# Nanobody variants against ferrous iron transport protein A

The target was ferrous iron transport protein A from Sphingobium.

Target sequence: MSRAINLSTTPETVQALCVRHNVGISTLEALPEGGCRVVLLNMVGADMVRLKMKDKIIKGTVIRSGQYHARAAGIRPR

Starting nanobody, numbered sequentially: QVQLQESGGGLVQAGGSLRLSCAASGSTSLIDITGWYRQAPGKQRELVAVISEIGDVLADSVKGRFTISRDNAKNTVYLQMDSLRPEDTAVYYCNAGSRYSEDGEYWGQGTQVTVSS

The predicted pose of the binder on its target:
């Protein structure tokens, strides 16, 4: 099972949930089209987040922050 | 570096009770969160309950019937299973993890719970 979860809530909300339940985060990124992607340190942490945020799980493909910059047609940010 | 051993499984009639134990040994200070999982034949493994020093979470399918608790002196986490149903039949596994490191994830070998109608 993946330790990565895409969620339709804010990074701050996910961080607060994880602190409240003693769950360690490996990475946490805001998604360009809304929501966030979190990677948990272990499976029990990931599954706890899935349980608590079941109705906020984004199903399907998301655009990652790195993809967002690349999708902006090769124009480098100034 | 941490070993987990489940115990307490067995055969029980529907409506009965069992108490599972997950005993931890070794470097137990590395454990911040402990969960119980179960896997029935042909099904995906699912989280049943989670406990940390701050509190617990139960899956909806077991709320009101199962309770998770911890005895820090014994480094043991318990799953009290009441009002058991045939659908609770599965191998139950404990899993423990660290909030600070991927190196702190550990699994037990599992204990079979069989609930007869």
């Amino acid at each position: 099972m993946s330790r990565a979860i895409n969620l339709s809530t804010t990074p701050e909300t996910v961080q607060a949930l994880c602190v409240r339940h003693n769950v360690g985060i490996s990475t946490l990124e805001a998604l360009p089209e809304g929501g966030c992607r979190v990677v948990l340190l272990n499976m029990v942490g990931a599954d706890m987040v899935r349980l608590k945020m079941k109705d906020k799980i984004i199903k399907g493909t998301v655009i990652r922050s790195g993809q967002y910059h690349a999708r902006a047609a090769g124009i480098r940010p100034r | 570096q941490v070993q987990l051993q489940e115990s307490g499984g067995g055969l029980v009639q529907a409506g009965g009770s069992l108490r599972l134990s997950c005993a931890a040994s070794g470097s137990t200070s590395l454990i911040d969160i402990t969960g119980w999982y179960r896997q029935a034949p042909g099904k995906q493994r699912e989280l049943v309950a989670v406990i940390s020093e701050i509190g617990d979470v139960l899956a909806d399918s077991v709320k009101g019937r199962f309770t998770i608790s911890r005895d820090n002196a014994k480094n043991t986490v318990y799953l009290q299973m009441d009002s058991l149903r045939p659908e609770d039949t599965a191998v139950y596994y404990c899993n423990a993890g660290s909030r600070y490191s991927e190196d702190g994830e550990y699994w037990g070998q599992g204990t079979q719970v069989t609930v007869s109608s």

All structures and binding effects reported here were computed, not measured.

## Contacts around target Asn22 and Val44

For the variant changing binder aspartate 32 to asparagine, glycine 35 to leucine and serine 98 to lysine, predicted affinity declined sharply against the starting design, the initial lead. No reliable binding pose emerged. Binder Gly35 had lain near target Val44 and Ser98 had hydrogen-bonded through its backbone to target Asn42, so larger side chains may have crowded these sites.

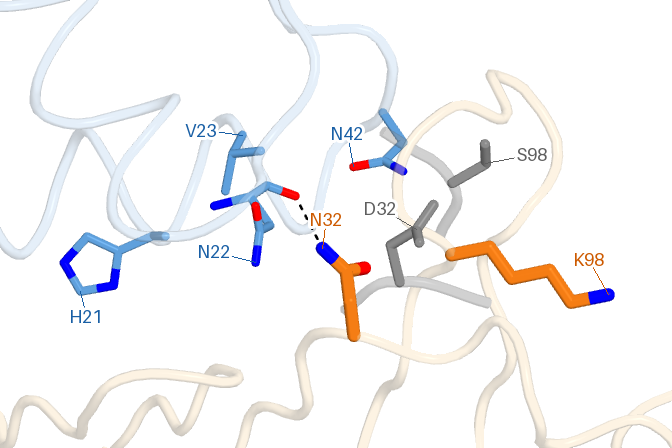
Aspartate 32 to asparagine and serine 98 to lysine near target Asn22 and Asn42, with old side chains gray, new ones orange and target residues blue. These views use one predicted model apiece and draw its polar contacts as dashes; the text counts only contacts that most of the models share.

Judged against the current lead, threonine 34 to isoleucine with glycine 35 to aspartate conferred much weaker predicted binding. Both binder positions had only grazed target Val44, and the variant could not be placed confidently. Burying a carboxylate near that nonpolar side chain may have been costly.

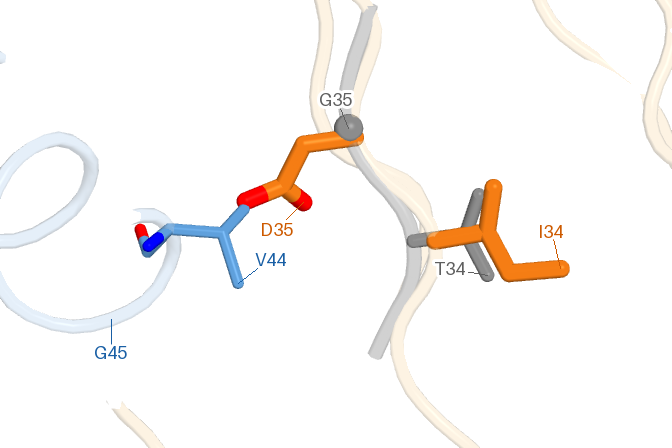
Glycine 35 to aspartate and threonine 34 to isoleucine, overlaid on the lead's pose near target Val44 and Gly45.

When isoleucine 54 to leucine, valine 57 to glutamate and glycine 97 to tyrosine were applied, modelled binding went down steeply, leaving no dependable pose. Binder Ile54 had packed against target Asn22, and Val57 against target His21 and Lys52. Gly97 had bordered target Asn42 and Val44, where a ring may not have fitted.

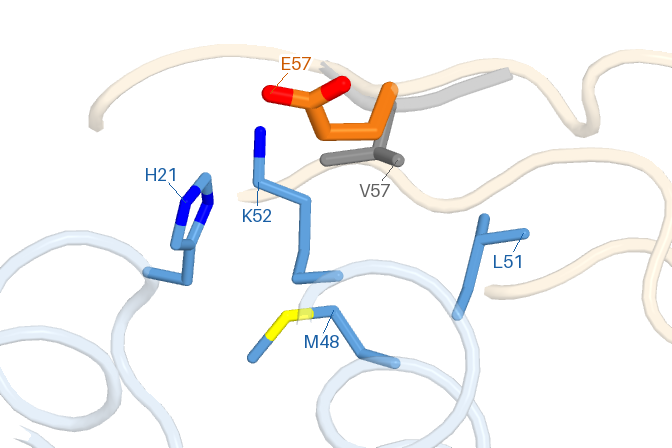
Valine 57 to glutamate, overlaid on the lead's pose near target His21, Met48, Leu51 and Lys52.

Asparagine 95 to tyrosine with serine 101 to threonine was predicted to reduce affinity. Binder Tyr95 turned a marginal contact with target Val44 into packing, while position 101 still skimmed target Leu41. However, binder Tyr37 lost its hydrogen bonds to the backbone of target Met43 and Val44, suggesting that the ring disturbed its neighbors.

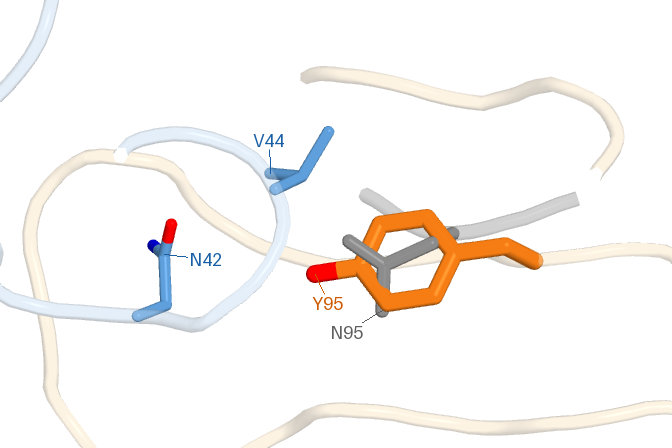
Asparagine 95 to tyrosine beside target Asn42 and Val44.

Under aspartate 32 to glutamate, glycine 97 to glutamine and glutamate 105 to leucine, computed affinity moved far downward, and the pose became uncertain. Binder Glu105 had hydrogen-bonded to the backbone of target Met43, which a leucine side chain cannot do. Crowding at position 97 was another possible cause.

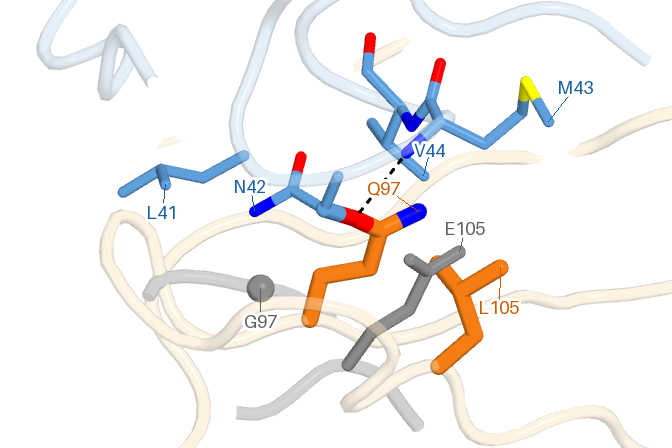
Glycine 97 to glutamine and glutamate 105 to leucine near target Leu41, Asn42, Met43 and Val44.

For the variant combining aspartate 32 to tryptophan, isoleucine 33 to methionine and leucine 58 to glutamate, predicted affinity fell substantially. Binder Trp32 rested on target Asn22, Met33 reached beyond target Val44 to Met48, and Glu58 remained peripheral. Binder Tyr37 lost its bond to the target Val44 backbone, but the contacts did not explain so large a decline.

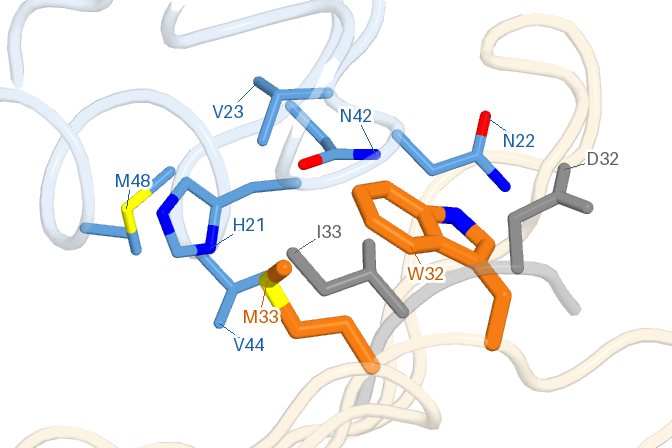
Isoleucine 33 to methionine and aspartate 32 to tryptophan near target Asn22, Val44 and Met48.

## CDR3 and CDR2 around target Asn22 and Leu41

Relative to the current lead, leucine 58 to isoleucine, arginine 99 to leucine and glutamate 102 to tryptophan conferred greatly diminished modelled binding. Binder Leu99 packed against target Asn22 and Val23 but lacked the arginine's hydrogen bond to Asn22. Binder Trp102 kept the contact with target Leu41, and position 58 stayed marginal.

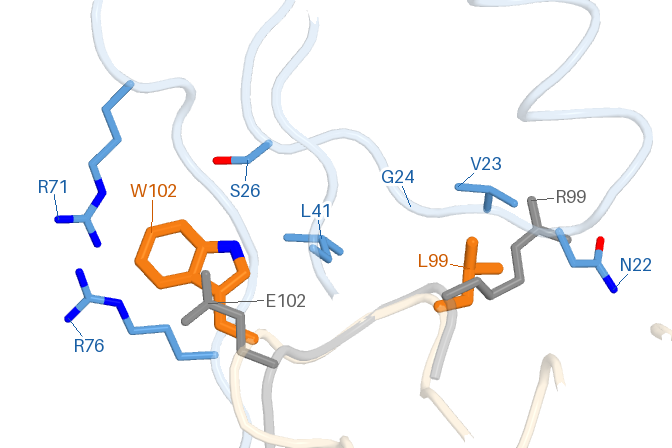
Arginine 99 to leucine and glutamate 102 to tryptophan near target Asn22, Val23 and Leu41, with the lead overlaid on the new pose.

With arginine 99 to leucine and tyrosine 100 to methionine applied, predicted binding went down. Binder position 100 only brushed target Leu41 before and after, while Leu99 again traded a hydrogen bond for packing. The repeated result suggested that target Asn22 favored a polar partner, although the leucine was never tested alone.

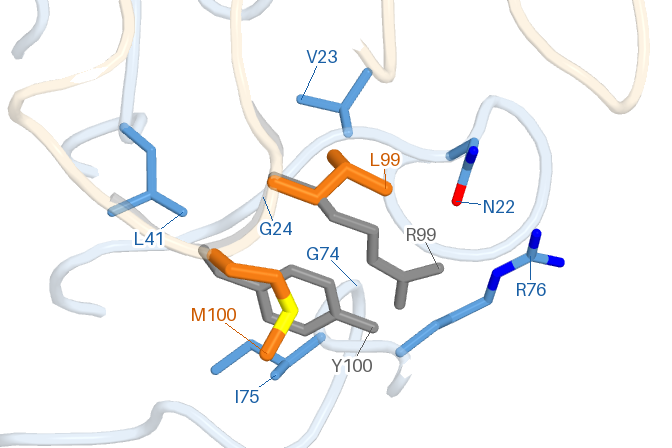
Arginine 99 to leucine and tyrosine 100 to methionine near target Asn22, Val23 and Leu41, with the lead overlaid on the new pose.

Valine 50 to aspartate with serine 101 to glycine was predicted to reduce affinity severely, and no credible pose was found. Binder Val50 had packed against target Val44 and Met48, a hydrophobic patch that probably offered little compensation for stripping water from an aspartate.

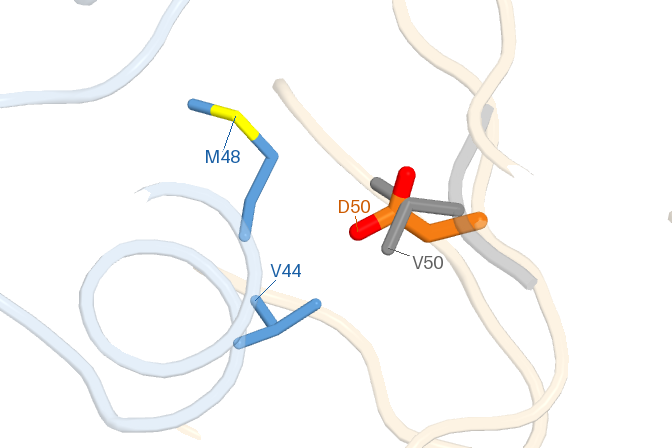
Valine 50 to aspartate, overlaid on the lead's pose near target Val44 and Met48.

Under glutamate 53 to glycine and glycine 55 to valine, computed affinity moved upward, and this variant became the current lead. Binder Val55 packed against target His21 and Asn22, where glycine had made no stable contact. Binder Ser52 gained hydrogen bonds to Asn22, perhaps because the flexible Gly53 let the loop settle. These gains apparently outweighed the bonds that binder Tyr37 and Glu105 lost to the target backbone at Val44 and Met43, respectively.

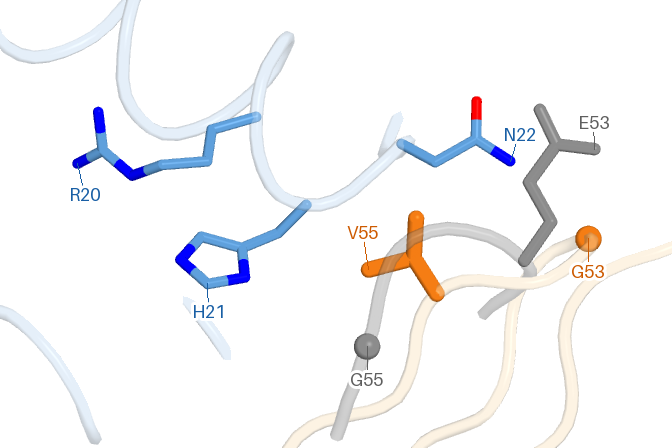
Glycine 55 to valine and glutamate 53 to glycine beside target Arg20, His21 and Asn22.

For the variant with serine 52 to tyrosine, serine 98 to histidine and arginine 99 to serine, predicted affinity declined sharply, with no trustworthy pose. Binder Ser52 and Arg99 had both hydrogen-bonded to target Asn22, and Ser98 to target Asn42. Bulkier residues at 52 and 98 and a shorter one at 99 probably disrupted that arrangement.

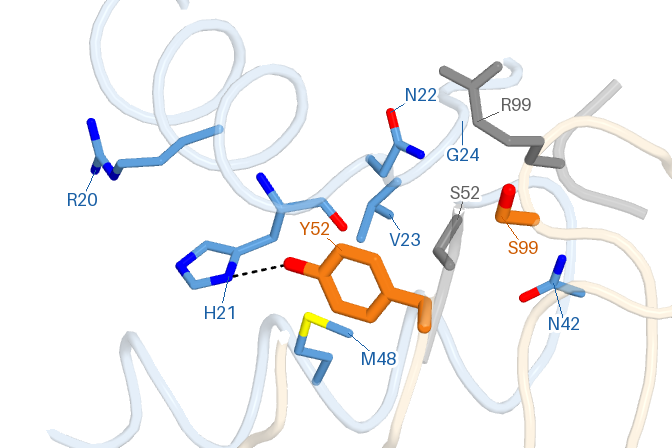
Arginine 99 to serine and serine 52 to tyrosine around target His21, Asn22 and Asn42.

## The helical face and adjoining loops

Judged against the current lead, valine 57 to methionine with serine 101 to aspartate conferred much weaker predicted binding. Binder Met57 kept target Met48 and Lys52 and gained Leu51 but lost His21, while Asp101 stayed at the edge of target Leu41. Binder Ser52 exchanged its hydrogen bonds to target Asn22 for bonding to the His21 backbone, a possibly costly shift.

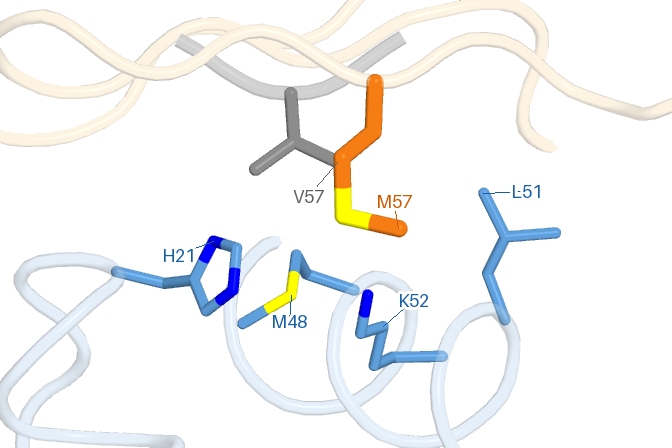
Valine 57 to methionine among target His21, Met48, Leu51 and Lys52.

When threonine 34 to valine and valine 57 to alanine were applied, modelled binding stayed about flat, and the lead was retained. Binder Ala57 packed only against target Leu51, giving up His21, Met48 and Lys52, and position 34 remained marginal. New packing elsewhere, including binder Ile33 on target Asn22 and binder Leu47 on target Leu51, may have offset the losses.

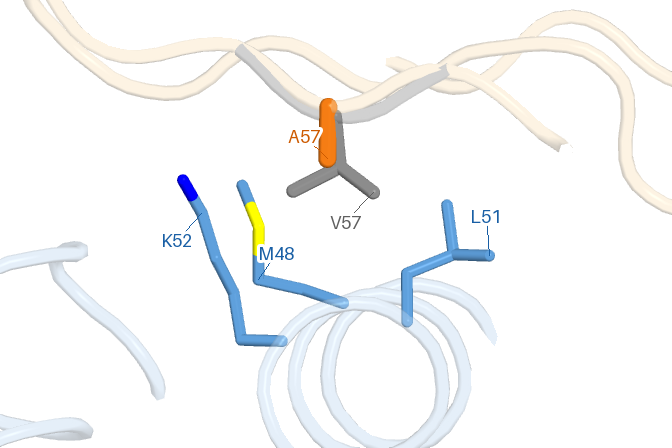
Valine 57 to alanine near target Met48, Leu51 and Lys52, with the lead overlaid on the new pose.

Valine 55 to tryptophan with glycine 97 to arginine was predicted to reduce affinity greatly, and the binder had no well-defined pose. Tryptophan may have been too large for binder Val55's site against target His21 and Asn22. Every replacement of binder Gly97 had now accompanied a lost pose, consistent with little room near target Asn42.

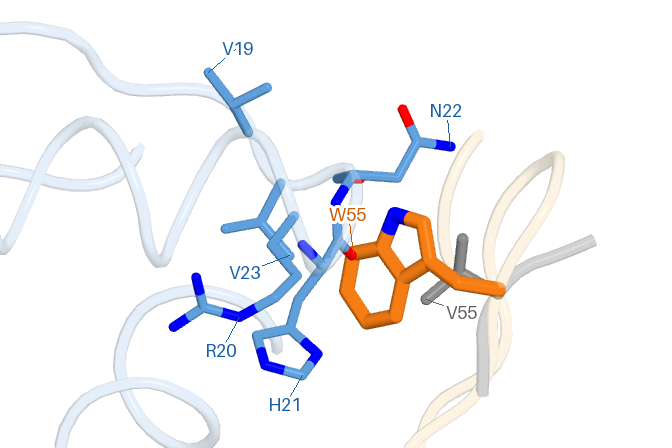
Valine 55 to tryptophan, overlaid on the lead's pose near target Arg20, His21 and Asn22.

Under glycine 35 to aspartate, leucine 58 to phenylalanine and asparagine 95 to leucine, computed affinity moved far downward, again without a reliable pose. Binder Asn95 had packed against target Val44 in the current lead, with Gly35 nearby. Since both leucine and aspartate at 35 accompanied lost poses, size may have mattered more than charge.

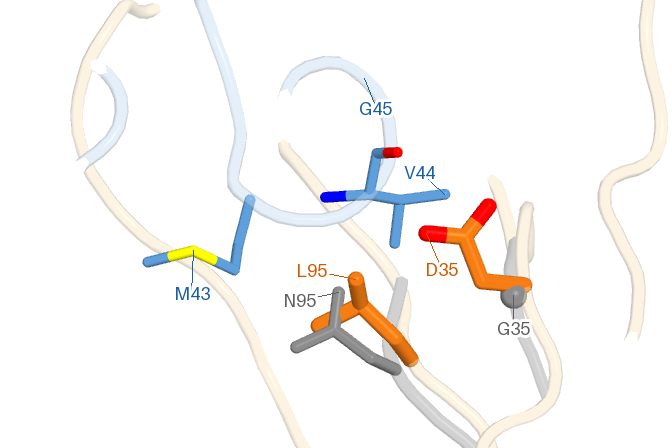
Asparagine 95 to leucine and glycine 35 to aspartate, overlaid on the lead's pose near target Met43, Val44 and Gly45.

For the variant changing aspartate 56 to threonine, valine 57 to methionine and aspartate 103 to lysine, predicted affinity improved, making it the current lead. Binder Met57 added target Leu51 while keeping His21, Met48 and Lys52, and binder Ile33 gained packing on target Asn42. Binder positions 56 and 103 made no lasting contact before or after. Unlike in the earlier Met57 variant, binder Ser52 kept its bonds to target Asn22, so any benefit of methionine appeared to depend on the accompanying changes.

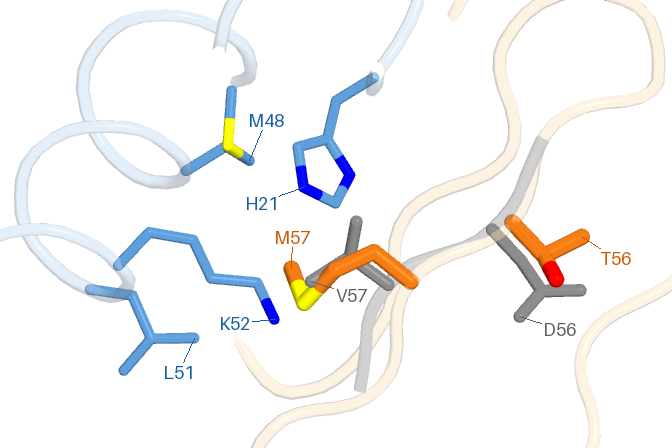
Valine 57 to methionine and aspartate 56 to threonine near target His21, Met48, Leu51 and Lys52.

Against that lead, isoleucine 33 to leucine, valine 55 to tryptophan and arginine 99 to tyrosine conferred greatly diminished predicted binding. Binder Leu33 kept target Val44 but lost Val23 and Asn42. Binder Trp55 bonded to the target His21 backbone and reached Met48 but left Asn22. Binder Tyr99 packed against target Asn22 without hydrogen bonding, and binder Ser52 lost some of its bonds there, again suggesting the importance of that residue.

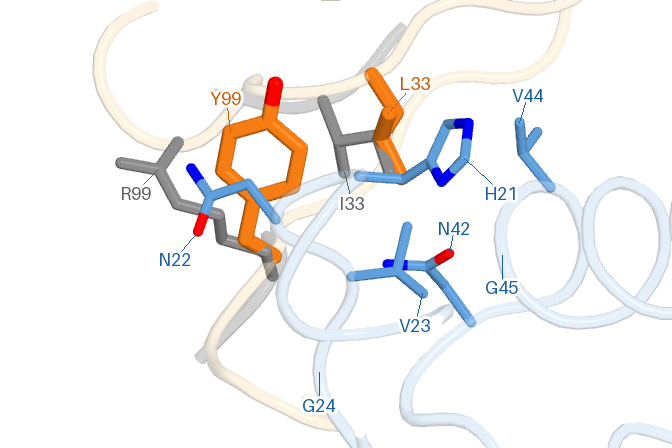
Arginine 99 to tyrosine and isoleucine 33 to leucine near target Asn22, Val23, Asn42 and Val44.

## The resulting interface

The best design carried glutamate 53 to glycine, glycine 55 to valine, aspartate 56 to threonine, valine 57 to methionine and aspartate 103 to lysine. It had a confidently modelled interface and was predicted to bind far better than the starting nanobody.

Final sequence: QVQLQESGGGLVQAGGSLRLSCAASGSTSLIDITGWYRQAPGKQRELVAVISGIVTMLADSVKGRFTISRDNAKNTVYLQMDSLRPEDTAVYYCNAGSRYSEKGEYWGQGTQVTVSS

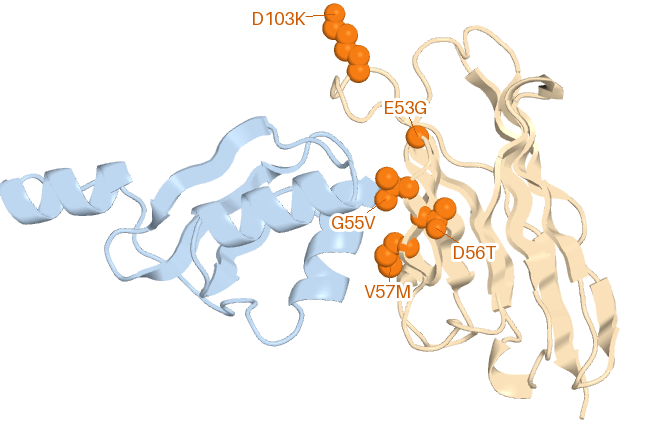
The final complex, with the target pale blue, the binder pale orange and side chains differing from the start as orange spheres.

The predictions favored polar partners for target Asn22, supplied by a small binder Ser52 and a long Arg99, with compact Val55 packing alongside. They favored nonpolar cover for target Val44, from binder Ile33, Val50 and the Tyr37 ring, and for target Met48, from binder Leu47 and Met57. Position 57 tolerated several nonpolar sizes, depending on context. Hydrogen bonds from binder Tyr37 to target Asp47, binder Ser98 to target Asn42 and binder Glu105 to the target Met43 backbone completed the site, along with a salt bridge from binder Glu102 to target Arg3. Binder Lys63 remained near target Lys52, a potential repulsion that went untested.

Although no change was tested alone, the predictions argued against enlarging binder Gly35 or Gly97, placing acidic residues against target Val44, introducing large rings at binder 52 or 55, and trading hydrogen bonds to target Asn22 for extra packing.